# Reshaping a minibinder against NADH dehydrogenase

Our target is an NADH dehydrogenase, or possibly one domain of it: MGEKAVIVLHSGDMDKVYSALIIGNGALAMGMEASIYFTFWGLMRLKKGELEKGPLSKMNMMGMGRQMIKKRMDKANVASLERLMSDYKELGGKIIACEMTMEIMGITKEELRTEWVDEWGAVGSYIQEARDANITLFI

Our starting binder has 80 residues: GLTKEDFIDMFKFVRKEFLKALKLLPDPENRKKVAKAIDKLVDEAIEAIEDSDDDEEDYAEEFDFVMQKMFSILVAAAKS

Folding the sequences together gives this model.
């Protein structure tokens, strides 16, 4: 029985992108399948050169979110978002880029890191992933 | 920055896309129930934004909240 973690990454904030990739990599390390659906502000992080450029989240209660991310960066010291993404793809993690967001925001495929994108998907693509998922998260 | 009207347009577009996705749900009664819930969420959000003098950050918070609820409803429906 295969287990699956399916994440909607809606936020583009740096702490939130870290959370998605850490959880995704954690699921893969446990032998689960993992899929991350990048939508809206999250999709902005897939643009060339933009993965690491998100602000810190205001919705994480400024001090708590920033404090946790600073702690992780201090303790991990070696894991950049680029490295976490590379690990995610190497372990077979799936990335779906939201076509709805691309249309609304006027983003072309050429603007994105297409080597990371496994599927150009609609909301229905997410439903198909989430239908039998053991873990579903909105970040 | 995004304007009030930009957020309203985004809500309308997202509603349309979520309603399209409901065609993947096999039960017509489930589709109807979920469609009503989505319409209600979006209508209430647009009304709240139209009647407010809030700023972009407040509109974004409302949008983020509604998106989270819409995905939650959709996941629950897909698993039922």
């Amino acid at each position: 029985m295969g287990e699956k973690a399916v994440i909607v990454l809606h936020s583009g904030d740096m702490d939130k992108v870290y959370s998605a990739l850490i959880i995704g990599n954690g699921a893969l390390a446990m032998g689960m399948e993992a899929s991350i659906y990048f939508t809206f502000w999250g999709l902005m992080r897939l643009k060339k050169g933009e993965l690491e450029k998100g602000p810190l989240s205001k919705m994480n209660m400024m001090g708590m979110g920033r404090q946790m991310i600073k702690k992780r960066m201090d303790k991990a010291n070696v894991a950049s978002l680029e490295r976490l993404m590379s690990d995610y793809k190497e372990l077979g993690g799936k990335i779906i880029a939201c076509e709805m967001t691309m249309e609304i925001m006027g983003i072309t495929k050429e603007e994105l890191r297409t080597e990371w994108v496994d599927e150009w998907g609609a909301v229905g693509s997410y439903i198909q992933e989430a239908r039998d998922a053991n873990i579903t998260l909105f970040i | 920055g995004l304007t009030k009207e930009d957020f309203i347009d985004m809500f309308k577009f997202v509603r349309k896309e979520f309603l399209k996705a409901l065609k993947l749900l096999p039960d017509p009664e489930n589709r109807k129930k979920v469609a009503k819930a989505i319409d209600k969420l979006v209508d209430e959000a647009i009304e709240a934004i139209e009647d407010s003098d809030d700023d972009e950050e407040d509109y974004a918070e409302e949008f983020d909240f509604v998106m989270q609820k819409m995905f939650s409803i959709l996941v629950a429906a897909a698993k039922s």

The site is largely hydrophobic. The target's His10, Phe40 and Trp41 meet the binder's Phe63 and Asp64, on helix 3. Further along that helix, binder Phe71 sits in a pocket formed by the target's Val8, Tyr37, Tyr126 and Phe138. Helix 1 covers the target's Met100, Ile104 and Val123.

All structures and binding effects here are computed, so experiments might tell a different story. Each variant changes binder residues in the template, our best design so far.

## Helix 3 and the target's aromatic residues

We begin with alanine in place of Phe63 and tryptophan in place of Lys79. With these applied, predicted binding is greatly reduced. Alanine cannot reach the target's His10, Phe40 and Trp41, and binder Asp64 loses its hydrogen bond to Trp41. The tryptophan finds target Arg131 and Thr136, apparently too little compensation.

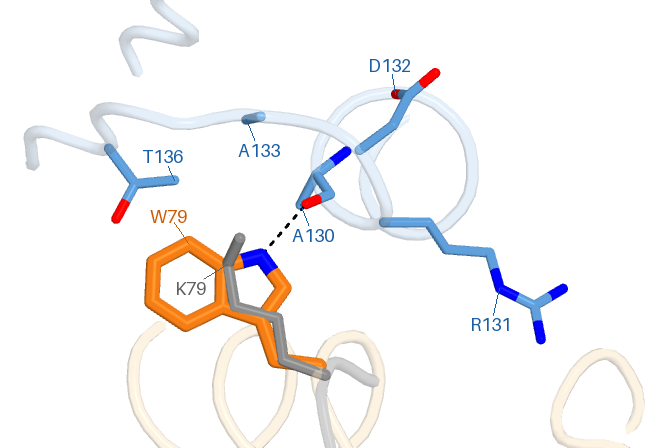
Tryptophan in place of Lys79, with the old side chain gray, the new one orange, and target residues including Ala130, Arg131 and Thr136 blue. The close-ups each come from a single predicted structure, whose polar contacts are dashed; the text follows the consensus of the predictions, so the two can differ.

Phenylalanine in place of Gln68, with methionine in place of Phe71, is predicted to impair binding. Position 68 still touches target Phe138, but methionine misses target Tyr37, suggesting that the pocket prefers a ring.

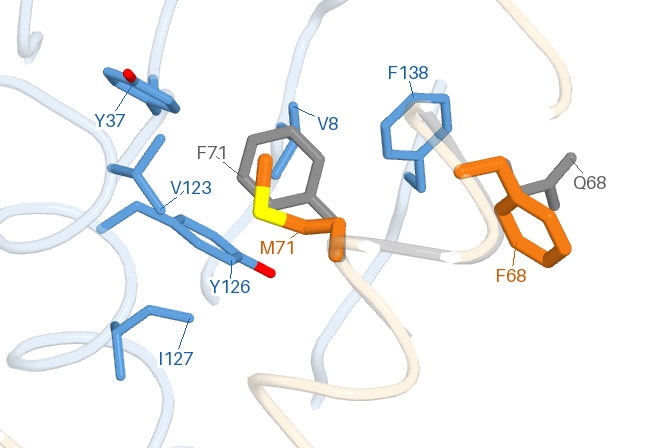
Methionine at 71 and phenylalanine at 68, with target Tyr37, Tyr126 and Phe138.

Once we have alanine in place of Gln68 and tyrosine in place of Phe71, expected affinity is about the same. Tyrosine keeps the pocket contacts, and even alanine reaches target Phe138, so the glutamine may contribute little. We keep the starting template.

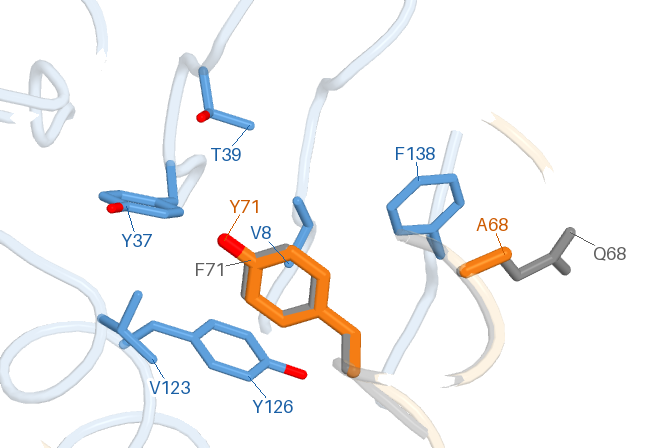
Tyrosine at 71 and alanine at 68, with target Val8, Tyr37 and Phe138.

With leucine in place of Met10 and tryptophan in place of Phe63, modelled binding drops sharply. Leucine leaves the target's Phe40 and Trp41 for Ile104. The tryptophan hydrogen-bonds to target His10, while binder Asp64 loses its bonds to His10 and Trp41, perhaps crowded by the larger ring.

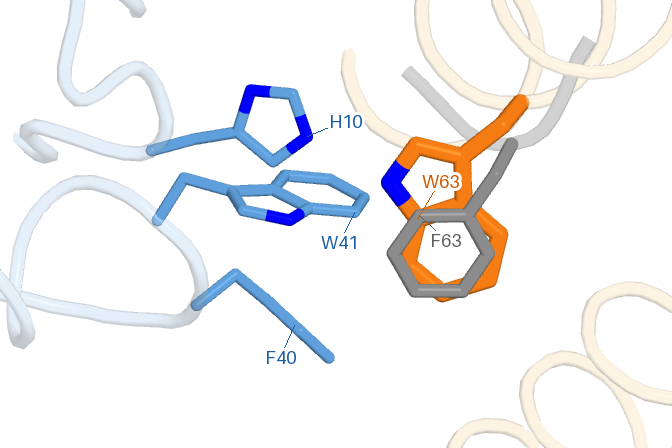
Tryptophan in place of Phe63, beside target His10, Phe40 and Trp41.

Tryptophan in place of Phe18, with tyrosine in place of Phe63, is predicted to impair binding severely. Position 18 stays against target Val123, but the tyrosine keeps only target His10, losing Phe40 and Trp41. Its hydroxyl may fit poorly here, though either change could be responsible.

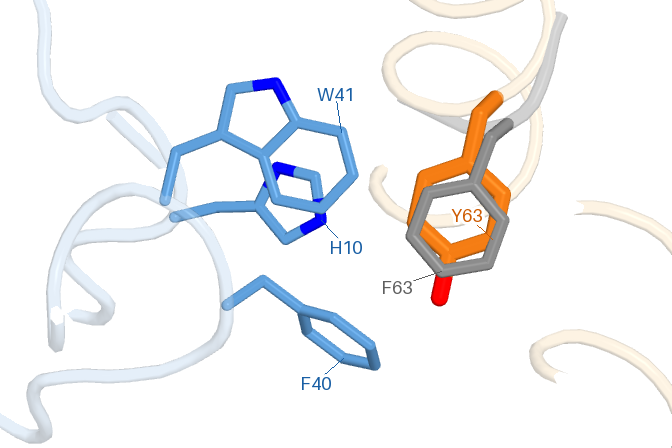
Tyrosine in place of Phe63, beside target His10, Phe40 and Trp41.

Once the sequence has methionine in place of Phe63 and lysine in place of Gln68, computed affinity is lower. Lysine still meets target Phe138, while methionine holds only target Phe40. A flexible chain seems an incomplete substitute for the flat ring.

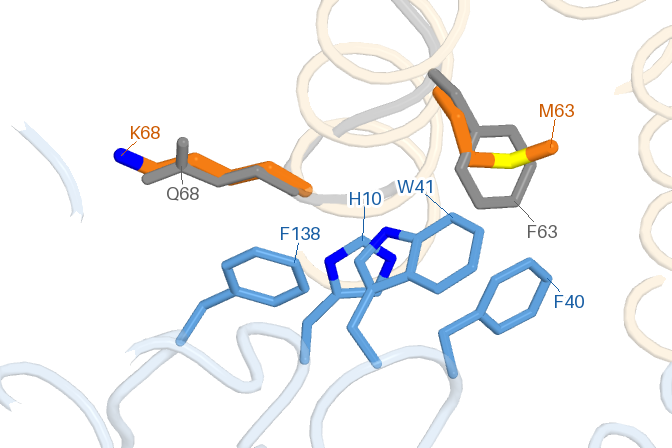
Methionine at 63 and lysine at 68, with target His10, Phe40, Trp41 and Phe138.

With isoleucine in place of Leu25 and tryptophan in place of Phe71, predicted binding is enhanced. Position 25, in a loop, makes no lasting contact before or after. Tryptophan keeps the pocket contacts and adds the target's Val123 and Ile127, so it plausibly fills the space better. Both changes enter the template.

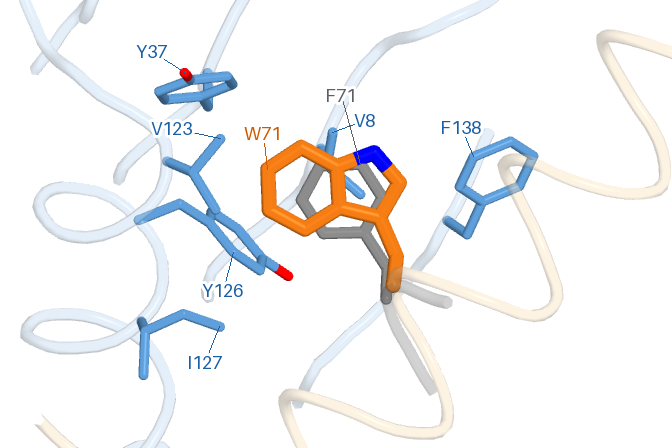
Tryptophan in place of Phe71, among target Tyr37, Val123, Tyr126 and Ile127.

Lysine in place of Ala60, with alanine in place of Val75, is expected to improve binding. Lysine's long chain lies against target Trp41, which alanine did not reach. Position 75 keeps target Tyr126 and trades Ala130 for Thr136. Its smaller size may let the helix settle closer, since binder Ala78 now meets target Ile127 and Ala130. We carry both changes forward.

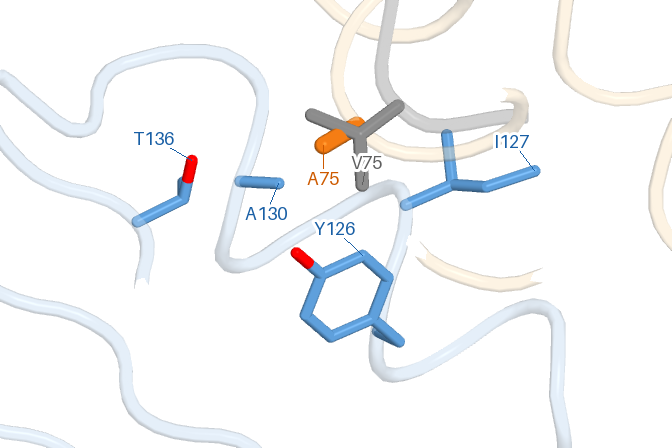
Alanine in place of Val75, near target Tyr126, Ala130 and Thr136.

## Helix 1 and the surface around target Met100 and Val123

Once we put isoleucine in place of Phe13 and lysine in place of Phe18, predicted affinity is much lower. Isoleucine retains target Met100 and Ile104 but loses Glu103. Lysine still touches target Val123, where a charge probably suits the nonpolar surface poorly.

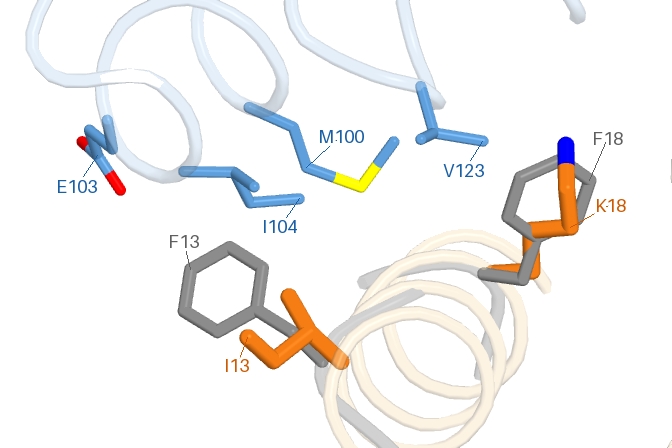
Isoleucine at 13 and lysine at 18, with target Met100, Glu103, Ile104 and Val123.

With arginine in place of Ala21 and glutamate in place of Leu74, modelled binding is greatly reduced. Arginine reaches beyond target Val123 to Tyr126 and Ile127, while glutamate, on helix 3, loses Tyr126 and only grazes Ile127. Burying charges in this hydrophobic patch likely costs more than the new contacts return.

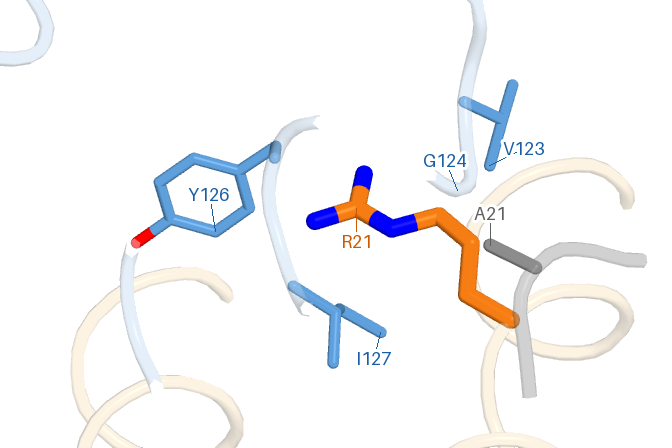
Arginine in place of Ala21, near target Val123, Tyr126 and Ile127.

## Polar contacts along both helices

Tyrosine in place of Val14, with phenylalanine in place of Asp64, is predicted to weaken binding greatly. Tyrosine gains hydrogen bonds to target Thr39 and Thr101, but phenylalanine cannot make aspartate's bonds to target His10 and Trp41. That loss, or the bulk at 14, may explain the result.

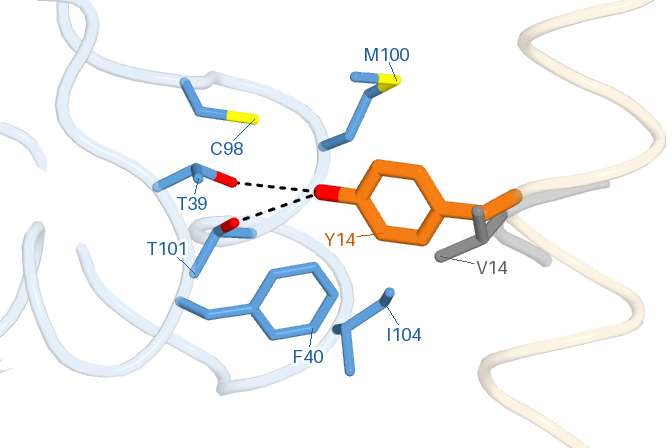
Tyrosine in place of Val14, among target Thr39, Phe40, Met100 and Thr101.

Once we have glutamine in place of Glu17 and asparagine in place of Lys79, expected affinity is essentially unchanged. Glutamine still rests on target Met100, and position 79 shifts its hydrogen bond from the backbone of target Ala133 to that of Ala130. Neither charge appears essential, and the template stays as it is.

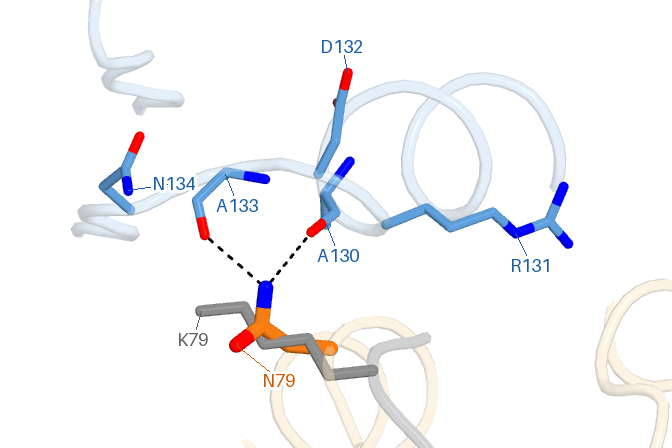
Asparagine in place of Lys79, near target Ala130 and Ala133.

With phenylalanine in place of both Asp64 and Met67, predicted binding falls steeply. Both original residues touch target His10, but the variant cannot be placed reliably on the target, so we have no new contacts to explain the fall.

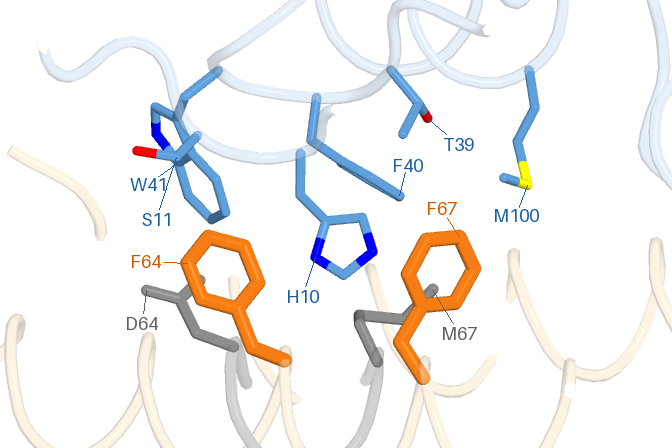
Phenylalanines at 64 and 67, with target His10, Phe40 and Trp41.

## The pocket and its neighbouring surfaces

Isoleucine in place of Phe7, with serine in place of Trp71, is expected to impair binding severely. Position 7, on helix 1, gives up only a glancing contact with target Trp41. Serine keeps just Phe138 of the target's pocket, making the vacated space the likelier cause.

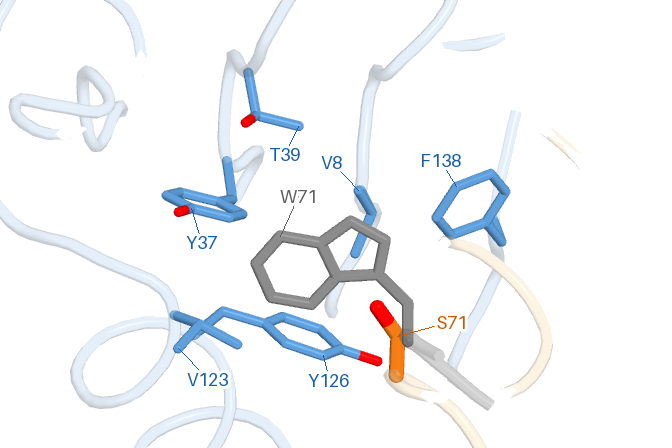
Serine in place of Trp71, with target Val8, Tyr37, Tyr126 and Phe138.

Once helix 1 carries leucine in place of Glu17 and tyrosine in place of Ala21, computed affinity is far lower. Leucine stays on target Met100. Tyrosine spreads over target Ala122, Val123 and Gly124, while binder Trp71 loses Val123. That contact also disappears in the Arg21 variant, hinting that bulk here disturbs nearby packing.

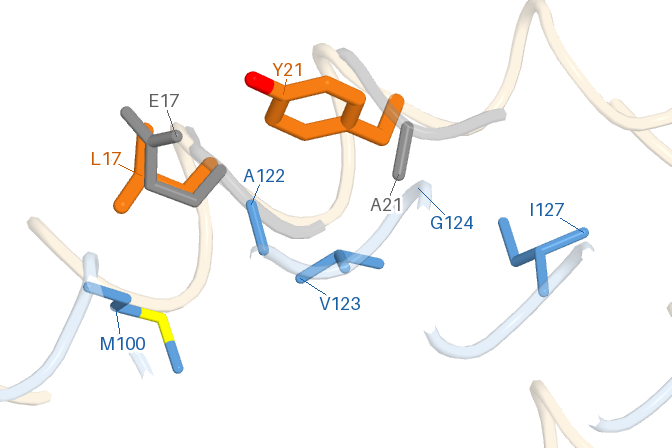
Tyrosine at 21 and leucine at 17, with target Met100, Ala122, Val123 and Gly124.

With leucine in place of Glu17 and phenylalanine in place of Lys60, predicted binding is much reduced. The positions keep their respective target partners, Met100 and Trp41, but binder Leu2 and Met10 both lose Trp41. The ring may displace them, although the leucine, shared with the previous variant, could also be costly.

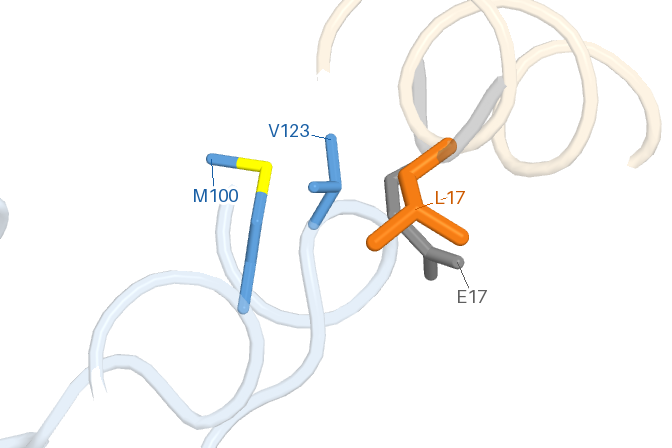
Leucine in place of Glu17, near target Met100 and Val123.

## The whole interface

The best design carries Ile25, Lys60, Trp71 and Ala75. Its interface is modelled with confidence, and it is predicted to bind far better than the start.

Here is its sequence: GLTKEDFIDMFKFVRKEFLKALKLIPDPENRKKVAKAIDKLVDEAIEAIEDSDDDEEDYKEEFDFVMQKMWSILAAAAKS

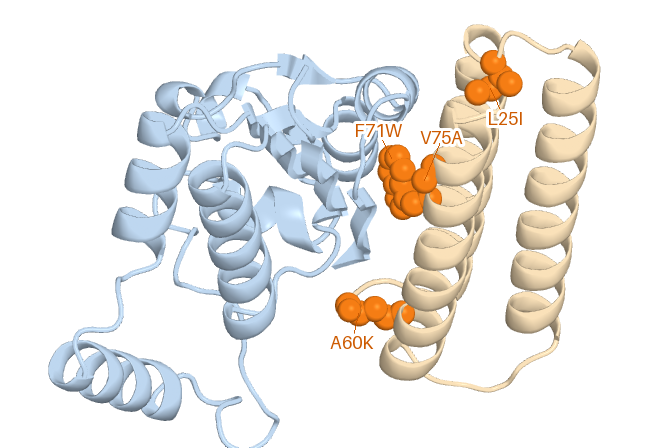
The final complex, with the target pale blue, the binder pale orange, and side chains that differ from the start as orange spheres.

So what does this target want? On helix 3, the predictions favor a large aromatic at 71, preferably tryptophan, along with phenylalanine at 63 and a hydrogen-bonding aspartate at 64 against the target's His10 and Trp41. They favor lysine at 60 and alanine at 75 as a pair, while 68 and 79 appear more tolerant.

Around the target's Met100 and Val123, they favor keeping the binder's Phe13, Phe18 and Leu74, a small residue at 21, and glutamate or glutamine at 17. Because the changes come in pairs, these individual preferences remain inferences. The predictions argue against emptying the pocket, replacing binder Phe63 or Asp64, and bringing charge to the hydrophobic patch at the target's Val123 and Ile127.